# Side-chain replacements in a minibinder for an SCP2 domain-containing protein

The target, an SCP2 domain-containing protein from Actinomycetota (possibly one domain of it): MSNPDSRTAVETALKHLLEQVPALKPLKLIAAAEVHGGRDTQLVRIEMPGPKVTKELAPDARVTLDIRRDVLNDLVDADIQSWVRAWNTGRFKATGVDQYLKLIGQVVGKTAERARQHQGAKYKH

The starting binder, 65 residues long: MSEVEEYYEEFLEIMSEDPLSRDDTYDIYSTFYTLMKNELKKTDDEKAKEIFKIFKKMFEEFLKQ

Here is the predicted structure of the unmutated complex.
């Protein structure tokens, strides 16, 4: 009761990410998130587009996100650069159908690069 | 500025791997269609326009299956 629902955190993070990466909005994908909080793991089903996010199993998921709750909390309202950095440094793991993973990585990576260029001086060093 | 050729090459690389289901294939085509169309709006590059026409024809042929 004292901790926010992982379903809500995933939904918030995903909606915020999709605002930053509009190209992913039409992607049709069933995904799962496994959110780890100490000894507990909370399972979240993600249906894109929408997105529709529910506290359910996703045995038909094409992609599975494995993330600690504290990392999810750090990222829930983060910019695209923070998501890319977390991915590149192994703070969360994504597995599944390689073609979806490559597509998502390419689109997010290109979007992050454009965002960095628009901010210019902030990332020059 | 024109990212259309890069997206097309990435699409070809992705689709050259292990076979996908029809539904997964459609999802990837649809995503790249949107990506390329958005980039095409930003450029007058004639090569980009030709590449998008090729991609659209591939997508149309897929849909006929």
């Amino acid at each position: 009761m004292s901790n926010p629902d992982s379903r809500t955190a995933v939904e918030t993070a995903l909606k915020h990410l999709l605002e930053q990466v509009p190209a992913l909005k039409p992607l049709k994908l069933i995904a799962a998130a496994e959110v780890h909080g100490g000894r507990d793991t909370q399972l979240v089903r993600i249906e894109m587009p929408g997105p529709k996010v529910t506290k359910e199993l996703a045995p038909d998921a094409r992609v599975t996100l494995d993330i600690r709750r504290d990392v999810l909390n750090d990222l829930v309202d983060a910019d695209i650069q923070s998501w890319v950095r977390a991915w590149n440094t192994g703070r969360f793991k994504a597995t599944g159908v390689d073609q979806y993973l490559k597509l998502i990585g390419q689109v997010v990576g290109k979007t992050a690069e454009r965002a960095r260029q628009h901010q210019g001086a902030k990332y020059k060093h | 500025m024109s990212e259309v050729e890069e997206y097309y090459e990435e699409f070809l690389e992705i689709m050259s791997e292990d076979p996908l289901s029809r539904d997964d294939t459609y999802d990837i085509y649809s995503t790249f269609y949107t990506l390329m169309k958005n980039e095409l709006k930003k450029t007058d590059d004639e090569k980009a326009k030709e590449i998008f026409k090729i991609f659209k024809k591939m997508f149309e042929e897929f849909l006929k299956q």

The site combined target helix residues A23, Q99, Y100, K102, L103, Q106, V107, K110 and R114 with loop residues P26, L27, K28, R62 and V97. It thus offered both hydrophobic surface and several positive charges, which the binder met with its first two helices and the loop between them. All structures and outcomes here were computed, and none was checked by experiment. Each candidate was made from the best design so far and compared with it.

## D24E

D24E, in binder helix 2, was predicted to be strongly deleterious. The aspartate had formed a salt bridge with target R62 while hydrogen bonding to and packing against target Y100. Glutamate keeps the charge but reaches one carbon farther, which may have spoiled that arrangement, although no reliable pose emerged to show it.

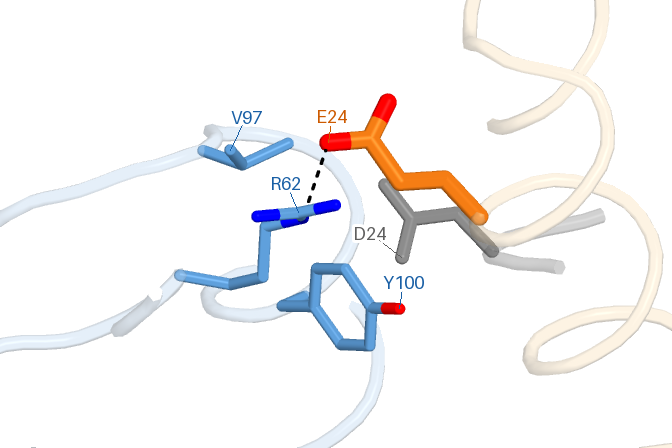
D24E is shown beside target R62, V97 and Y100, with the old side chain gray, the new one orange and target residues blue. These views use one predicted model apiece and draw its polar contacts as dashes; the discussion ignores those that don't recur across predictions.

## K42E

The prediction for K42E in helix 2 was neutral. Removing the lysine relieved a like-charge approach to target R114, but the glutamate found no steady partner. Binder T31 gained a hydrogen bond to the backbone of target K28, while binder Y7, L35 and E39 lost contacts with target K110, V107 and R114, respectively. The replacement was not kept.

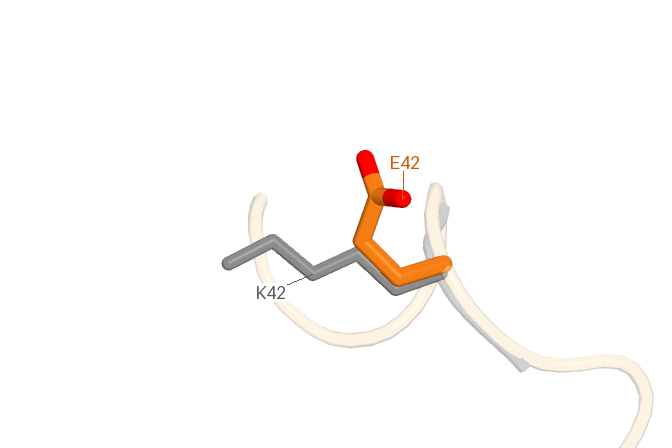
K42E is shown with the old binder laid onto the new pose and no target residue close enough to draw.

## E3M

E3M, near the start of helix 1, was predicted to be neutral. Methionine gave up a salt bridge to target K110 and made no lasting contact, and the same Y7 and L35 packing disappeared. Binder E6 and E10 also paired with K110, perhaps cushioning the loss. E3 stayed.

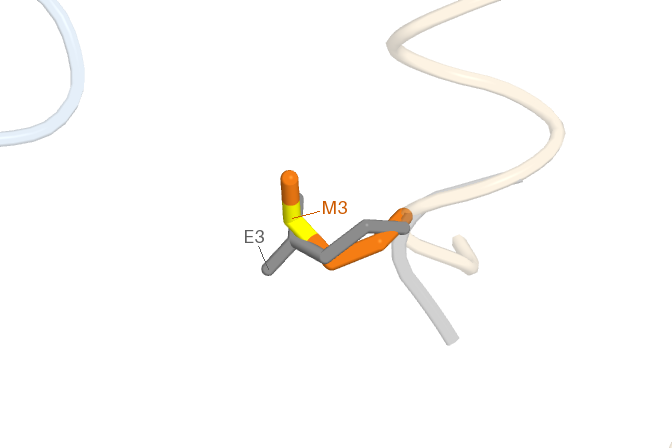
E3M is shown with the old binder laid onto the new pose and no target residue within drawing range.

## L35P/E39R

Together, L35P/E39R in helix 2 were predicted to be strongly deleterious. Leucine had packed against target A23 and V107, and glutamate had paired with target R114. The candidate could not be placed with confidence. Proline disrupts helices and arginine would repel R114, so either replacement could have been responsible.

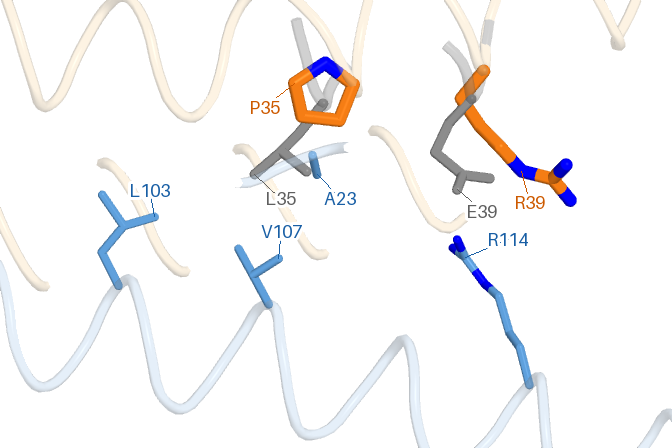
L35P/E39R is laid onto the earlier pose, near target A23, L103, V107 and R114.

## E6M/D18E

E6M/D18E was neutral in the prediction and was set aside. In helix 1, methionine only grazed target K110, where glutamate had made a salt bridge. In the loop, position 18 kept its backbone hydrogen bond to target Q99. Binder Y7, L35 and E39 lost their contacts with target K110, V107 and R114 at no evident net cost.

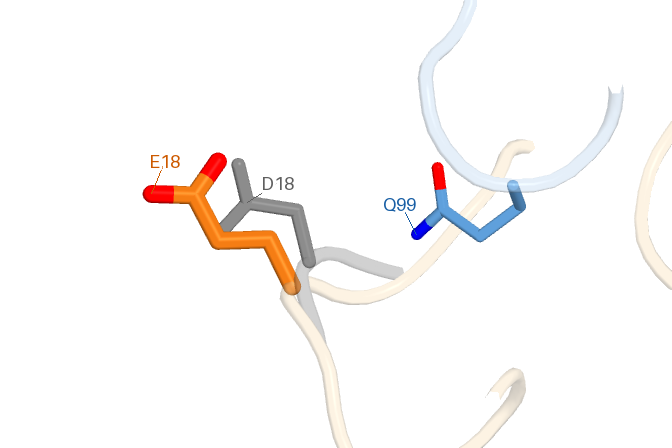
D18E is shown beside target Q99.

## I14L

I14L in helix 1 was predicted to be beneficial and entered the best design so far. Both side chains packed against target Q99, K102 and L103. Leucine branches farther from the backbone and favors helices more, so it may have fitted this surface more comfortably. The accompanying T31 gain and Y7, L35 and E39 losses had also occurred with the neutral K42E, so they do not explain the improvement.

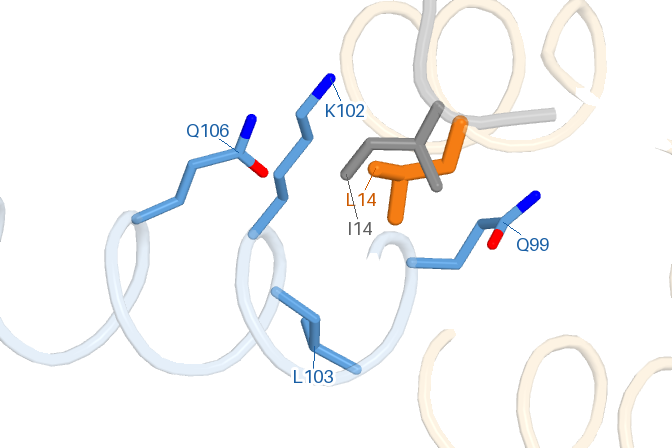
I14L is shown among target Q99, K102, L103 and Q106.

## I28T/L35V

A strongly deleterious effect was predicted for I28T/L35V in helix 2. Binder I28 had rested against target Y100, and L35 by then lay against target A23 and P26. No dependable pose remained. Both replacements shrank hydrophobic side chains, and threonine added polarity, so lost packing is a plausible cause, though their shares cannot be separated.

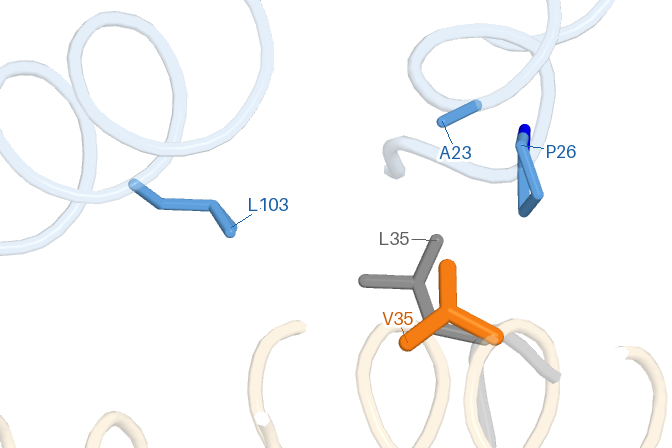
L35V is laid onto the earlier pose, near target A23, P26 and L103.

## L14A

L14A was predicted to be strongly deleterious. Leucine had covered target Q99, K102 and L103, and with alanine the binder had no trustworthy placement. Alanine suits a helix well, so the likely problem was that its single methyl group could not fill the space that isoleucine and leucine had occupied.

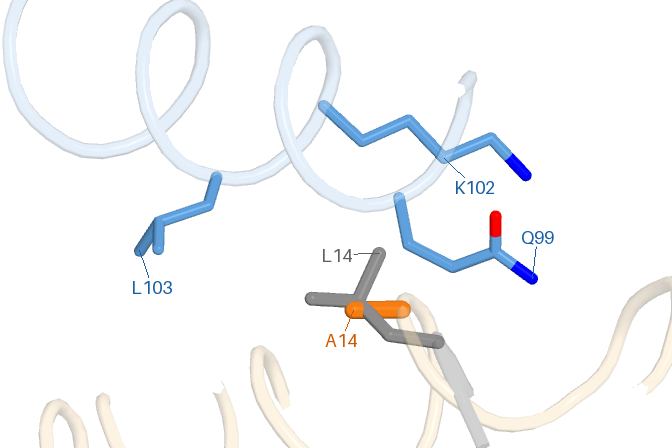
L14A is shown with target Q99, K102 and L103.

## D18S

The loop replacement D18S was predicted to be beneficial and was carried forward. The backbone hydrogen bond to target Q99 persisted, and the contacts offered no explanation. A small, uncharged side chain may suit this loop better than either aspartate or glutamate.

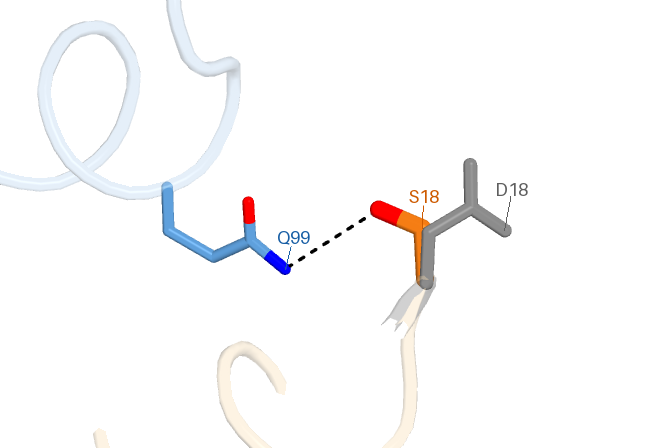
D18S is shown beside target Q99.

## E10R/D24N

For E10R/D24N, the prediction was strongly deleterious. E10 in helix 1 had packed against target Q106 and paired with K110, while D24 had engaged target R62 and Y100. The model could not settle on a pose. Arginine would bring positive charge toward K110, and asparagine cannot form a salt bridge with R62, so either or both may have done the damage.

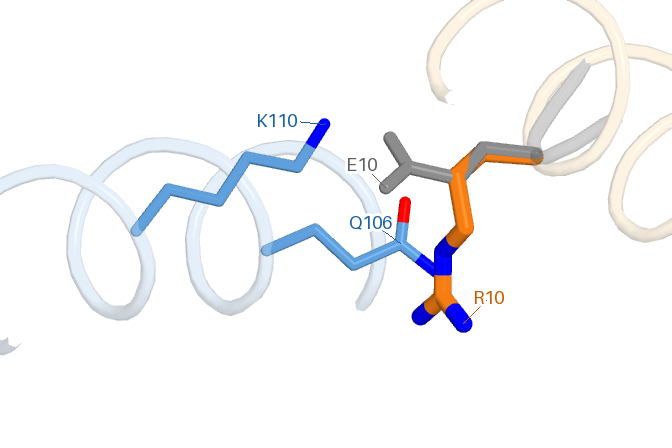
E10R is laid onto the earlier pose, near target Q106 and K110.

## E3L

E3L was predicted to be deleterious. By this stage binder E3 bridged both target K110 and R114, whereas leucine held no steady contact. The added bridge may explain why losing glutamate cost more here than with E3M, although the incoming side chain also differed.

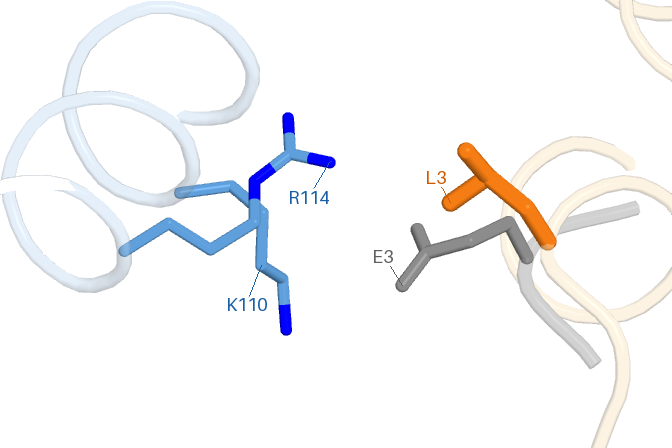
E3L is shown with target K110 and R114.

## E10M/L35I

E10M/L35I was predicted to be strongly beneficial, and both replacements were retained. Methionine lost the salt bridge to target K110 but kept the packing on Q106 and added V107. Isoleucine stayed against target P26 and left A23. Elsewhere, binder I28 gained packing on target Q99, and binder D27 lost its hydrogen bond and packing with target Y100. A flexible, nonpolar side chain reaching V107 is a plausible source of the gain, but neither replacement was tested alone.

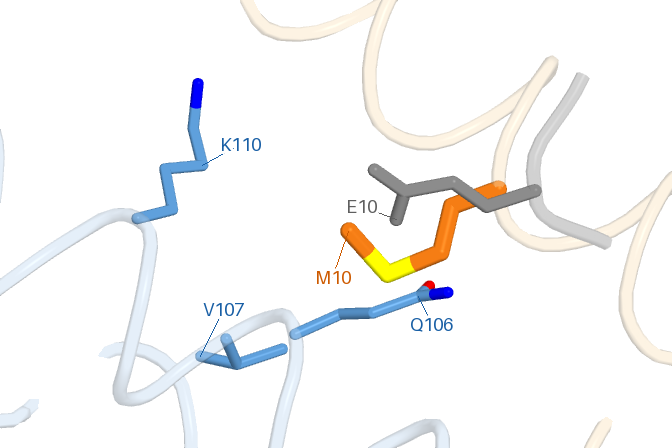
E10M is shown with target Q106, V107 and K110.

## L40A/E61D

L40A/E61D was predicted to be neutral and was not adopted. These positions, in helices 2 and 3, had no persistent target contact before or after, consistent with their having little role at the interface.

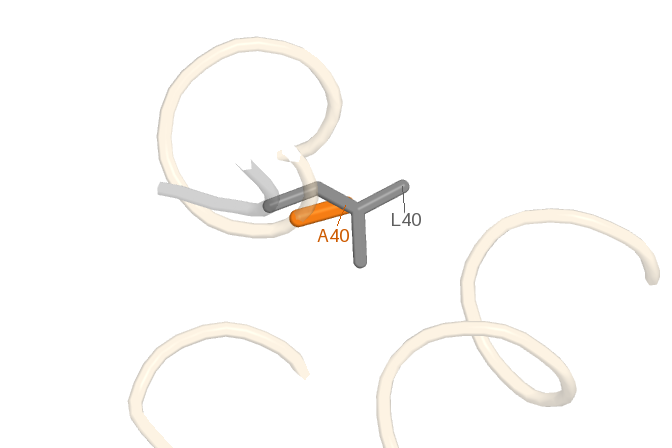
L40A is shown with no target residue near enough to draw.

## D27S

The predicted effect of D27S in helix 2 was neutral. Aspartate had packed against target K28. Serine did likewise and also touched target Y100, while binder Y26 gained packing on target K28. The extra contacts brought no net advantage, and D27 remained.

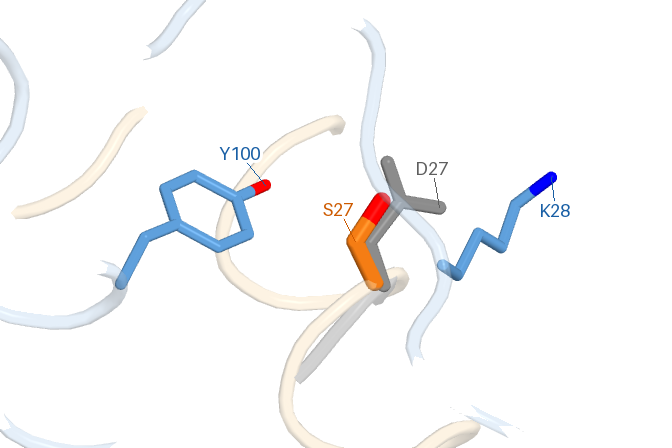
D27S is shown beside target K28 and Y100.

## D24E with M10, L14, S18 and I35

In this background, D24E was predicted to be strongly deleterious. Glutamate kept the salt bridge to target R62 and packed against R62 and Y100, but lost the Y100 hydrogen bond. Binder I28 also lost its packing on target Q99, and I35 its packing on target P26. The longer side chain probably displaced helix 2, suggesting that reach mattered even with the charge preserved.

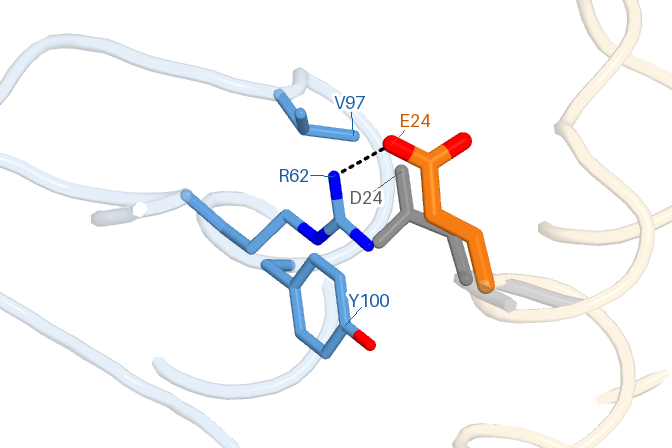
D24E is shown with target R62, V97 and Y100.

## S18T

S18T was predicted to be neutral, so serine stayed. Threonine preserved the backbone hydrogen bond to target Q99, although binder I28 lost its packing on that residue. Both small hydroxyl side chains appeared to suit the loop.

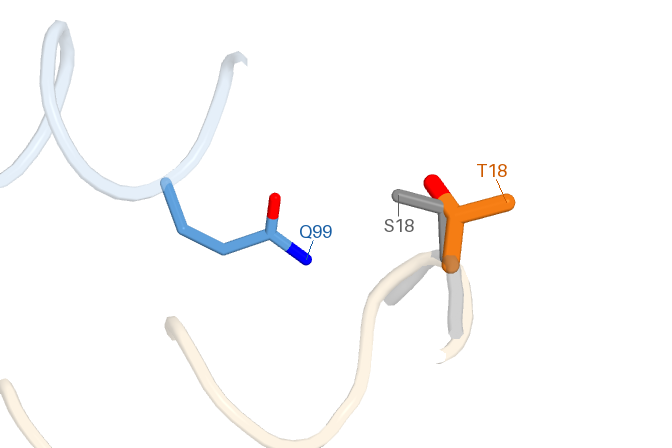
S18T is shown beside target Q99.

## The resulting design

The best design overall carried E10M/I14L/D18S/L35I. It had a confidently modelled interface and was predicted to be far better than the start.

Its sequence: MSEVEEYYEMFLELMSESPLSRDDTYDIYSTFYTIMKNELKKTDDEKAKEIFKIFKKMFEEFLKQ

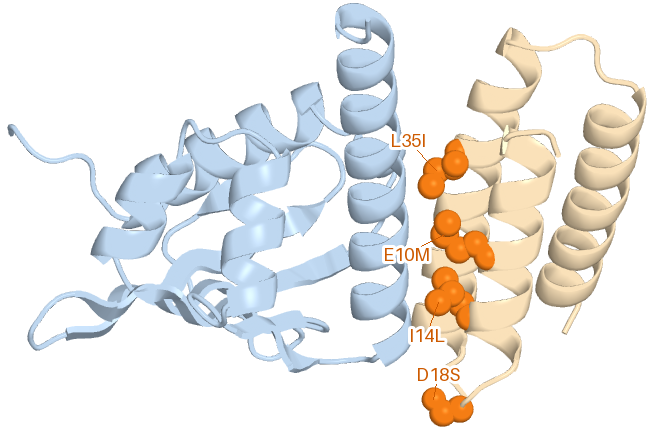
The whole final complex is shown with the target pale blue, the binder pale orange and side chains that differ from the start as orange spheres.

## What this target wants from a binder

The predictions favored substantial hydrophobic side chains along the two contacting helices. Leucine at binder position 14, against target Q99, K102 and L103, had the clearest support. Methionine at 10, against target Q106 and V107, and isoleucine at 35, against target P26, were supported as a pair. Binder I28 against target Q99 and Y100, and F32 against target L103, added to this packing, though neither was varied alone.

Among polar positions, the predictions favored aspartate at binder position 24, with the reach to engage both target R62 and Y100. They also favored glutamate at 3, facing target K110 and R114, and serine or threonine at 18, whose backbone bonded to target Q99. Binder positions 27 and 42 tolerated the replacements tried.

The clearest things to avoid, by prediction, were lengthening D24 and shrinking L14. Paired replacements also cautioned against proline in helix 2, smaller side chains at 28 and 35, removing the charge at 24, and arginine facing target K110 or R114.